# An antibody Fv against a helical face of a KfrA domain protein

The surface covered by this binder is mostly helical, with nonpolar side chains lying among charged and polar ones. It belongs to a KfrA N-terminal DNA-binding domain-containing protein from Burkholderiaceae.

Target sequence: MSAANTDTLARMRSALDQHTGGSLPAAELVKSWREAASALTLPPVFGQAMEELLRRLEMSAVFAQDSCSFSSTAVTDQLKRWLDKAATV

Starting antibody Fv: VH: QVQLVQSGAEVKKPGASVKVSCKASGYIFTQYIMHWVRQAPGQGLEWMGRIIILFGITKYAPRLQDRVTMTRDTSTSTVYMELSSLRSEDTAVYYCAREEDFSLDYWGQGTTVTVSS VL: DVVMTQSPLSLPVTLGQPASISCKSSQSDVYRRRFSSLNWFQQRPGQSPRRLIYETSKRASGVPDRFSGSGSGTDFTLKISRVEAEDVGVYYCMQRLGTVITFGQGTRLEIK

Predicted starting complex, target first:
Amino acid sequence: MSAANTDTLARMRSALDQHTGGSLPAAELVKSWREAASALTLPPVFGQAMEELLRRLEMSAVFAQDSCSFSSTAVTDQLKRWLDKAATV
Amino acid sequence: QVQLVQSGAEVKKPGASVKVSCKASGYIFTQYIMHWVRQAPGQGLEWMGRIIILFGITKYAPRLQDRVTMTRDTSTSTVYMELSSLRSEDTAVYYCAREEDFSLDYWGQGTTVTVSS
Amino acid sequence: DVVMTQSPLSLPVTLGQPASISCKSSQSDVYRRRFSSLNWFQQRPGQSPRRLIYETSKRASGVPDRFSGSGSGTDFTLKISRVEAEDVGVYYCMQRLGTVITFGQGTRLEIK
Repeated sequence: MSAANTDTLARMRSALDQHTGGSLPAAELVKSWREAASALTLPPVFGQAMEELLRRLEMSAVFAQDSCSFSSTAVTDQLKRWLDKAATV
Repeated sequence: QVQLVQSGAEVKKPGASVKVSCKASGYIFTQYIMHWVRQAPGQGLEWMGRIIILFGITKYAPRLQDRVTMTRDTSTSTVYMELSSLRSEDTAVYYCAREEDFSLDYWGQGTTVTVSS
Repeated sequence: DVVMTQSPLSLPVTLGQPASISCKSSQSDVYRRRFSSLNWFQQRPGQSPRRLIYETSKRASGVPDRFSGSGSGTDFTLKISRVEAEDVGVYYCMQRLGTVITFGQGTRLEIK
């Protein structure tokens, strides 16, 4: 694992844990991850996957307001797996 | 030396399904995105969707979302596109195309799918 | 939704003469997509599409320098400085905006 990525990935995981624990809104999580991405050195496919997942999280938050039945748990699980794969680069 | 080799032509009846394969070689398969694009006879190119290979994450064109499924097998470096509930309008050449830097830099040879009764 | 409009749709050209193909994006809100870029593809008769231009003006590997791309905002152009017989085919512009790809209708280039 690249030493350059380690601190950034740790901050991203902390933000995700705060979100799943209820202390960080989805909008703040998305902002934090997009800002952190500029510091990462990863194959480009990681950035494309991250952006797709973040968009789904944004859409999930909008639907939850409109329908009250939408859940973001599947997306946050995929973000955890994204971090796990990124840590092995 | 990048190559995308697709499965052979298919003839199907309306209501059936078709599964087209695209075998990649000459690069690190999991580091890229694969798109599917189709072209009806005498018509232009229509984007169908894509799969982010490493993660298996898909996005489909809204018009096809209910009928298209894209999968991959990293052990054989192969991407699959399955289109169900076929109609005559689905008669087309189906292409896989690799994405690099927001562009489609390599294309498969195409797979002709004919839907006729 | 973004529509890519090409003109002309049919382009007969005399060998050795220049050719120019226009591609217009339908909406100014494409400016919000910083990663979008304009691509040009060539499809010769009976063949798969081939990339010519990416990032609006960069030639793909192996593409002759008689092909050039330009443009900004919503208006883009592909130029061929001197048309050769091998240039016969259909030319498509394409934009990727986020995860969605949109193609133009195609421009058929033929030799008079």

Every structure and outcome here comes from prediction, and no affinity has been measured. Numbering runs sequentially along each chain rather than following an antibody scheme. Binder residues are marked VH (heavy chain) or VL (light chain).

At the start, CDR-H2 supplies most of the contact. VH Ile52 rests on the target's Ala49, VH Leu54 on its Phe46, and VH Ile57 on its Glu52 and Leu53, while VH Phe55 nestles among its Phe46, Ala49, Trp82 and Lys85. VH Arg50 forms a salt bridge with target Glu52, and VH Thr58 has a backbone hydrogen bond with target Arg56. From other loops, VH Ile33 lies against target Gln48 and VL Arg96 hydrogen-bonds to it.

Each mutant is made from, and compared with, the working design, meaning the best one so far.

## CDR-H2 and the neighboring loops

The mutant with VH I57L, VH D101P and VL G98L is predicted to bind about as well as the starting design. In CDR-H2, VH Leu57 keeps the contact with target Leu53 and exchanges Glu52 for Ala49, plausibly an even trade between similar side chains. VH position 101 has no lasting target contact, and VL position 98 only grazes target Arg55, before and after.

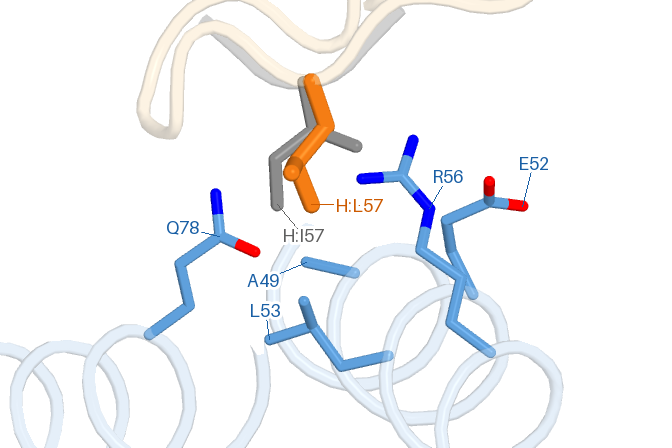
VH I57L, with the old side chain in gray, the new one in orange, and target residues including Ala49, Glu52 and Leu53 in blue. Dashes in these pictures mark polar contacts in a single prediction; the text follows the consensus of the predictions, so the two can differ.

Combining VH I57W, VH K59R and VL T99Y also leaves predicted binding about the same. VH Trp57 spans the target's Ala49, Leu53 and Gln78, but VH Arg59 brings positive charge near target Arg56, and the hydrogen bonds from VH Thr58 and VL Arg96 disappear. Gains and losses may cancel, and the starting design stays.

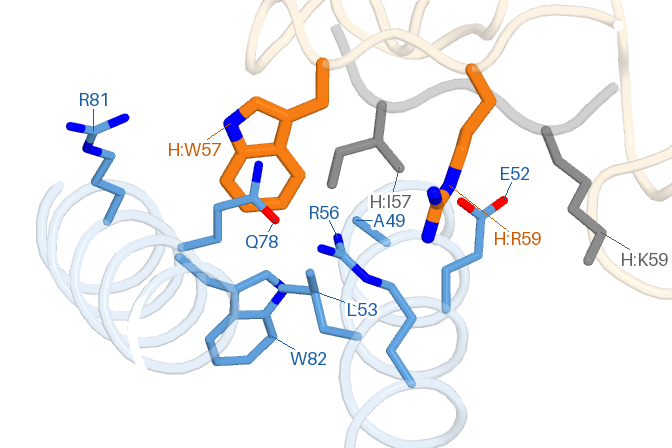
VH I57W and K59R near target Ala49, Leu53, Arg56 and Gln78.

Together, VH Q31Y, VH G56E and VL G98L are predicted to stabilize the complex. In CDR-H1, VH Gln31 only brushes target Pro43 and Val45, whereas tyrosine settles against Pro43. Aromatic rings often pair well with proline, and the other substitutions add no contact, so the tyrosine is the likeliest contributor, though it is not tested alone. All three enter the working design.

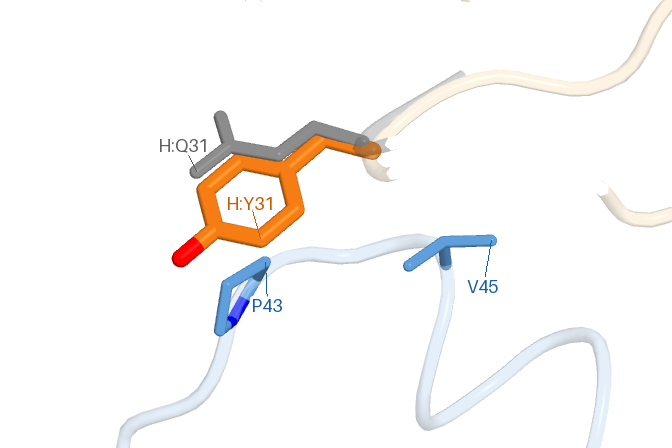
VH Q31Y beside target Pro43 and Val45.

With VH I57L, VH F102L and VL V100L, predicted binding is essentially unchanged. VH Leu57 again trades target Glu52 for Ala49. VH position 102 skims target Gln48 with either side chain, and VL position 100 stays out of steady contact. None of these substitutions is kept.

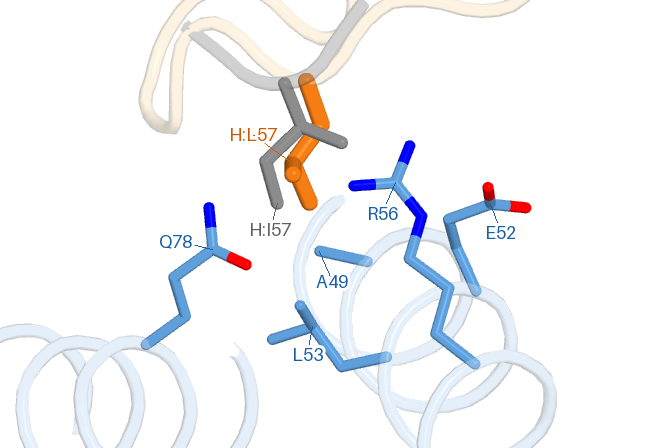
VH I57L among target Ala49, Glu52 and Leu53.

The substitutions VH L54I, VH E99D and VL T56V give a comparable predicted binder and are not carried forward. VH Ile54 meets target Phe46 and Lys85, as the working design's leucine does. The shorter VH Asp99 loses a faint contact with target Gln48, while VL Leu98 closes onto target Arg55. VL position 56 has no steady partner in either form.

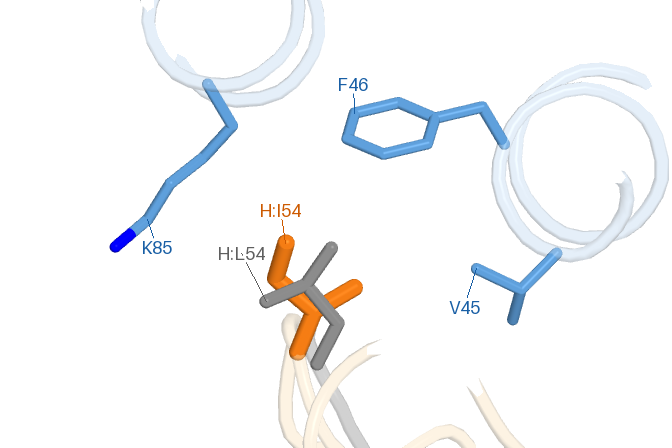
VH L54I next to target Val45, Phe46 and Lys85.

A mutant carrying VH Y32H, L54I and I57M is a better predicted binder and becomes the working design. Flexible VH Met57 reaches target Ala49 while keeping Glu52 and Leu53, combining what isoleucine and leucine each cover. This may explain the gain, since contacts at VH positions 32 and 54 are unchanged, but other parts shift too. VH Ile33 moves from target Gln48 to Val45, VH Phe102 and VL Leu98 settle on target Gln48 and Arg55 respectively, and VH Thr58 loses its hydrogen bond.

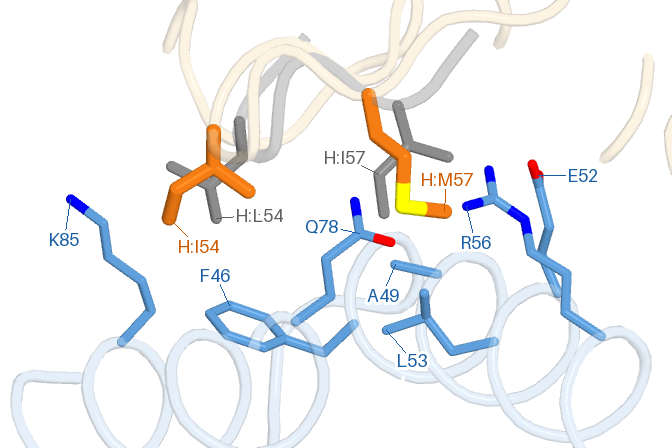
VH I57M and L54I with target Phe46, Ala49, Glu52, Leu53 and Lys85.

In the light chain, VL R33S, R96K and L97G make little difference to predicted binding, so the working design stands. VL Lys96 preserves the hydrogen bond to target Gln48, and the other two positions make no sustained contact. VL Leu98 gains contact with target Glu51 and Glu52, showing that extra contacts need not improve a prediction.

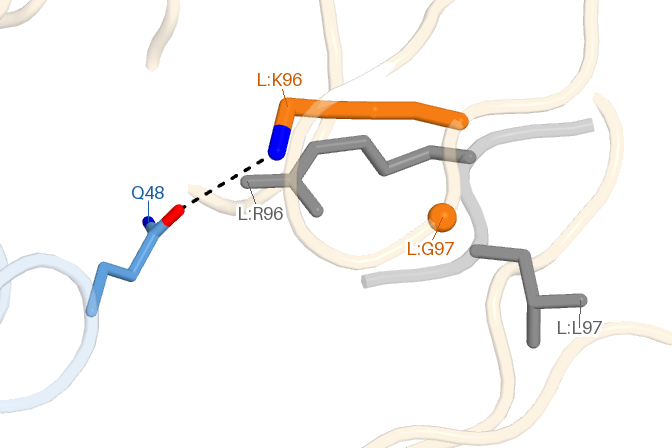
VL R96K and L97G near target Gln48.

## Around the target's Phe46, Ala49 and Glu52

VH I54F, VH M57H and VL L98Q are predicted to destabilize the complex severely. The mutant cannot be placed reliably on the target, so its contacts are unknown. The replaced side chains are all nonpolar and all rest on the target. Rigid rings may fit poorly in CDR-H2, or added polarity may be costly, but these effects cannot be separated.

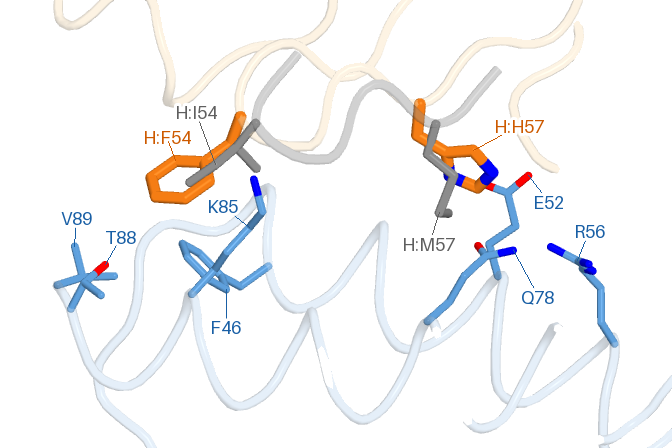
VH I54F and M57H with target residues including Phe46, Glu52 and Lys85.

The combination of VH I54E, M57N and T58E is predicted to bind far worse. VH Glu54 still lies along target Lys85 but leaves Phe46. VH Asn57 gives up target Ala49 and Leu53 and hardly reaches Glu52, while VH Glu58 forms no salt bridge with nearby target Arg56. Polar side chains seem to be poor replacements for the nonpolar cover on this patch.

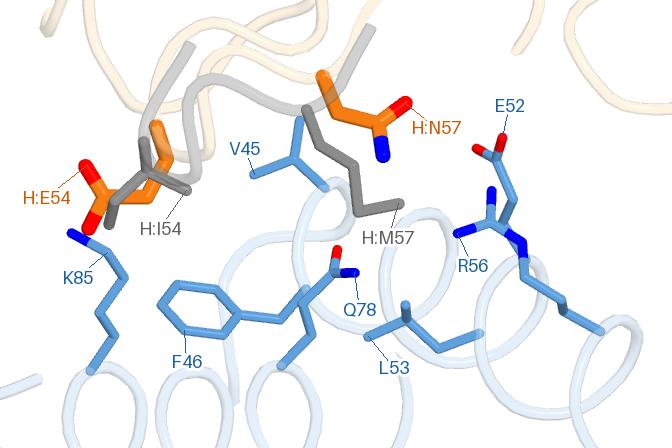
VH M57N and I54E near target Phe46, Glu52, Leu53 and Lys85.

Introducing VH Y31R, I52W and I54L yields a much poorer predicted binder, with no dependable model of the complex. Leucine at VH position 54 is tolerated in earlier designs, so suspicion falls on the other two substitutions. One removes the ring from target Pro43, and the other puts a bulky indole where isoleucine fits against target Ala49.

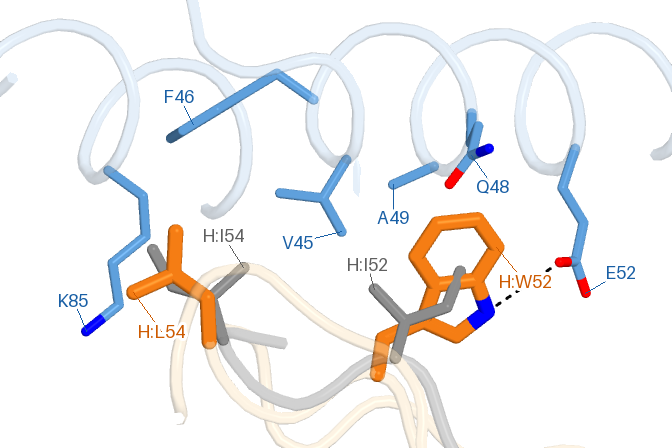
VH I52W and I54L with target Phe46, Gln48, Ala49 and Lys85.

With VH T30S, I33L and R50D, the Fv is predicted to bind worse. The salt bridge from VH Arg50 to target Glu52 is lost, and an acidic aspartate cannot replace it, which is the most plausible cause. VH Leu33 also shifts from target Val45 to Gln48, and VL Arg96 and VL Leu98 lose their hold on target Gln48 and Arg55. New contacts from VH Phe55, Thr58 and Lys59 evidently do not compensate.

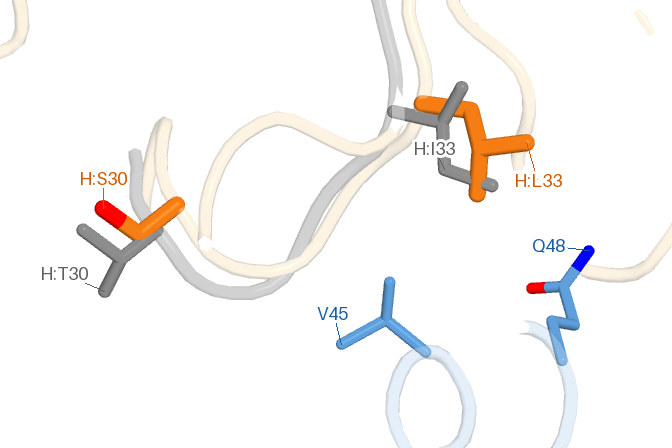
VH I33L and T30S beside target Val45 and Gln48.

## CDR-H3 and the light-chain edge

VH F102L, VL R33D and VL I101A together are predicted to stabilize the complex, and all three join the working design. In CDR-L1, VL Arg33 has no steady partner, whereas aspartate forms a salt bridge with target Arg55. The earlier mutant with serine here brought no gain, hinting that adding negative charge matters more than removing positive charge.

The surroundings of target Gln48 also rearrange. VH Leu102 touches it only lightly, VH Glu99 takes over from VL Arg96 as its hydrogen-bond partner, and VL Phe35 comes to rest on it and on target Gly47. VL Ala101 makes no lasting contact. The smaller side chains may allow a closer fit, so the salt bridge cannot take sole credit.

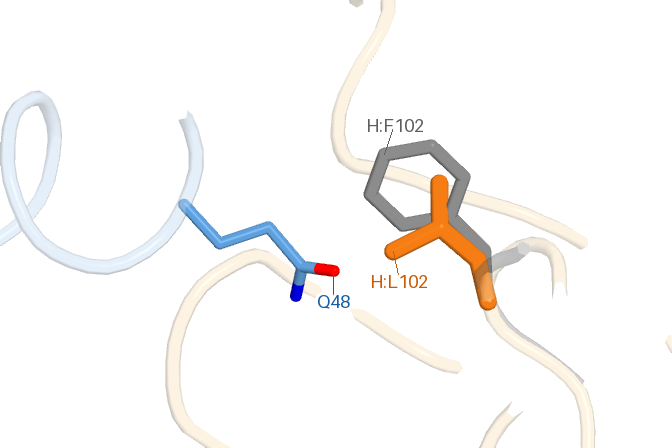
VH F102L next to target Gln48.

## CDR-H2 and CDR-L1 across the helical face

The mutant bearing VH I52W, I54L and M57E is a far poorer predicted binder. No trustworthy placement emerges, leaving only the old contacts to reason from. Tryptophan again adds bulk over target Ala49, and glutamate brings negative charge to a position that lies against target Glu52. Either could be disruptive.

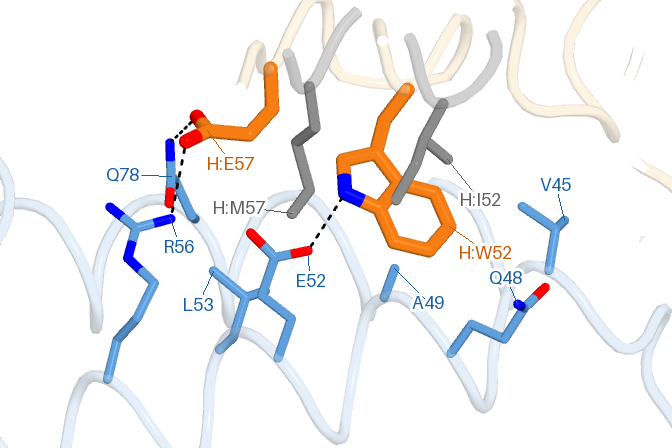
VH I52W and M57E with target Ala49, Glu52 and Leu53.

Making VH I33L, R50T and F55S is predicted to destabilize the complex greatly, and the binding arrangement becomes uncertain. Threonine cannot supply the salt bridge to target Glu52, and serine is too small and polar to replace a ring lying among target Phe46, Ala49, Trp82 and Lys85. Both losses probably matter.

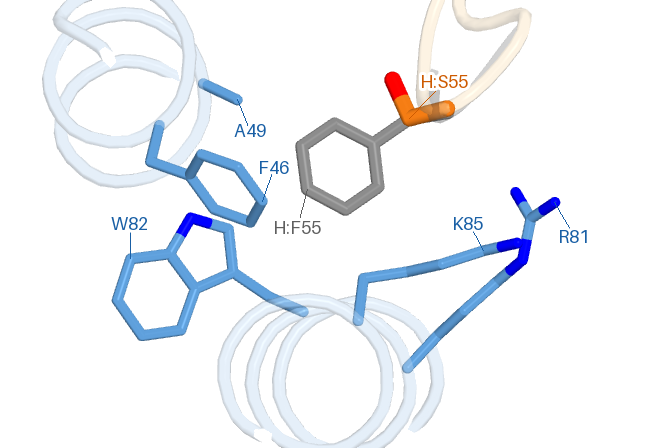
VH F55S, overlaid on the working design's pose, with target Phe46, Ala49, Trp82 and Lys85.

VH I33L, VH I54K and VL F35D give a poorer predicted binder. VL Asp35 abandons the ring's contacts with target Gly47, Gln48 and Glu51. It pairs with target Arg55, but VL Asp33 loses that same partner, so the salt bridge merely moves. VL Leu98 also withdraws from target Glu51 and Glu52. VH Lys54 keeps the isoleucine's contacts and VH Leu33 again shifts to target Gln48, leaving lost light-chain packing as a likely, though unproven, cause.

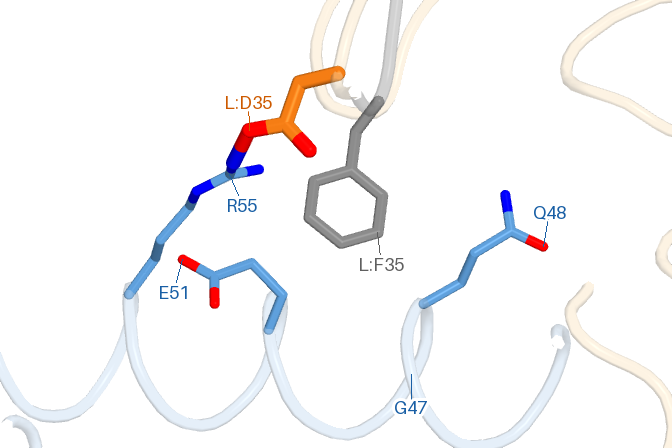
VL F35D near target Gly47, Gln48, Glu51 and Arg55.

An Fv with VH F55E, VL D33Q and VL T99A is predicted to bind much worse. VH Glu55 gains a salt bridge to target Lys85 but loses Phe46, Ala49, Trp82 and the backbone hydrogen bond with Arg81. VL Gln33 drops the bridge to target Arg55, and VL Ala99 scarcely reaches target Glu52. A new charge pair, even with new hydrogen bonds elsewhere, appears unable to repay these losses.

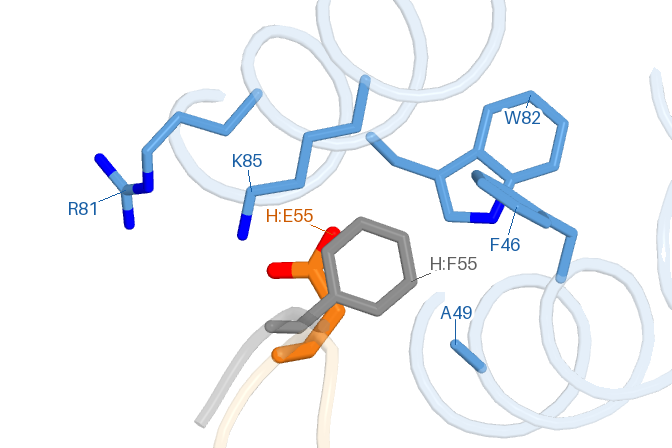
VH F55E among target Phe46, Ala49, Arg81, Trp82 and Lys85.

The set VH Y31V, I52L and F55D is predicted to destabilize the complex sharply. Without a reliable structure, the new contacts cannot be read. Replacing VH Phe55 with a small acid is the leading suspect, in line with the serine and glutamate mutants, although altered packing on target Pro43 and Ala49 could contribute.

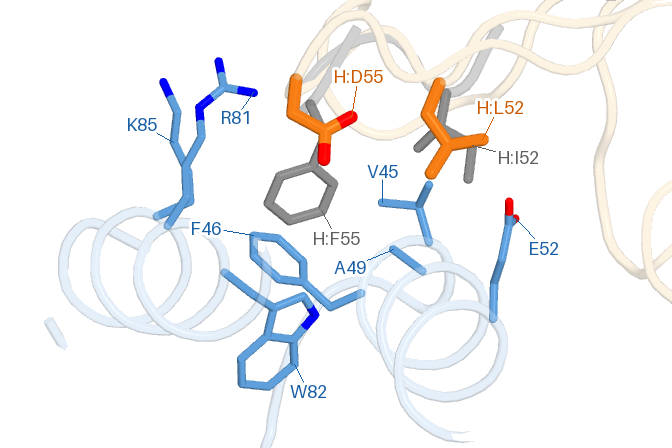
VH F55D and I52L, overlaid on the working design's pose, with target Phe46, Ala49, Trp82 and Lys85.

Tried again on the present working design, VH Y31R, I52W and I54L produce a far poorer predicted binder. This time contacts can be read: VH Arg31 stays on target Pro43, VH Leu54 keeps its partners, and VH Trp52 spreads over target Gln48, Ala49 and Glu52. VH Met57 loses target Glu52, which suggests crowding by the indole, but the contacts alone do not explain so large a drop.

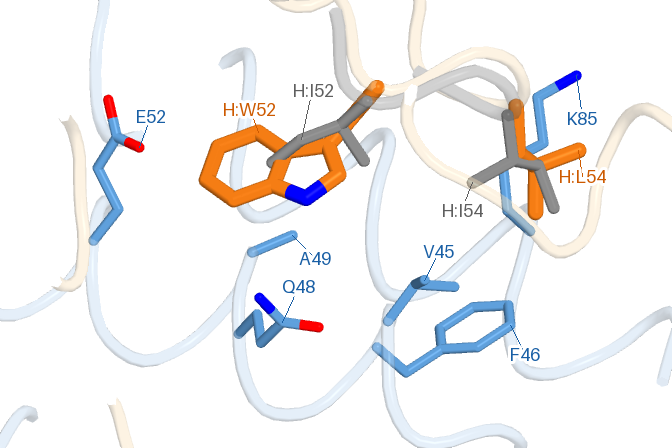
VH I52W and I54L beside target Phe46, Gln48, Ala49, Glu52 and Lys85.

## The whole interface

The best design overall carries VH Q31Y, Y32H, L54I, G56E, I57M and F102L, with VL R33D, G98L and I101A. It is predicted to bind far better than the starting Fv, and its interface is modelled with confidence, although framework residue VH Arg72 sits near the like-charged target Arg81.

Its sequence: VH: QVQLVQSGAEVKKPGASVKVSCKASGYIFTYHIMHWVRQAPGQGLEWMGRIIIIFEMTKYAPRLQDRVTMTRDTSTSTVYMELSSLRSEDTAVYYCAREEDLSLDYWGQGTTVTVSS VL: DVVMTQSPLSLPVTLGQPASISCKSSQSDVYRDRFSSLNWFQQRPGQSPRRLIYETSKRASGVPDRFSGSGSGTDFTLKISRVEAEDVGVYYCMQRLLTVATFGQGTRLEIK

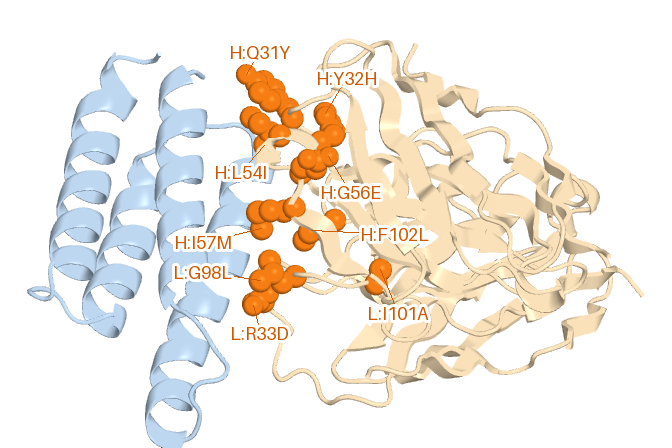
The final complex, with the target in pale blue, the binder in pale orange, and side chains that differ from the start as orange spheres.

The predictions favor a nonpolar CDR-H2 at the center. VH Phe55 supplies a ring against the target's Phe46, Ala49, Trp82 and Lys85, supported by compact VH Ile52, isoleucine or leucine at VH position 54, and flexible VH Met57 across target Ala49, Glu52 and Leu53. Alongside, VH Tyr31 and VH Ile33 cover target Pro43 and Val45.

Around this center they favor complementary charges, with VH Arg50 facing target Glu52 and VL Asp33 facing target Arg55. VH Glu99 offers target Gln48 a hydrogen bond, while VL Phe35, Leu98 and Thr99 pack along the adjoining helical surface.

Because substitutions come in groups, each single-residue lesson is an inference. On that footing, the predictions argue against small or acidic replacements for VH Phe55, tryptophan at VH position 52, polar residues at VH position 57, removing either salt bridge, and giving up a well-seated aromatic ring for a new charge pair.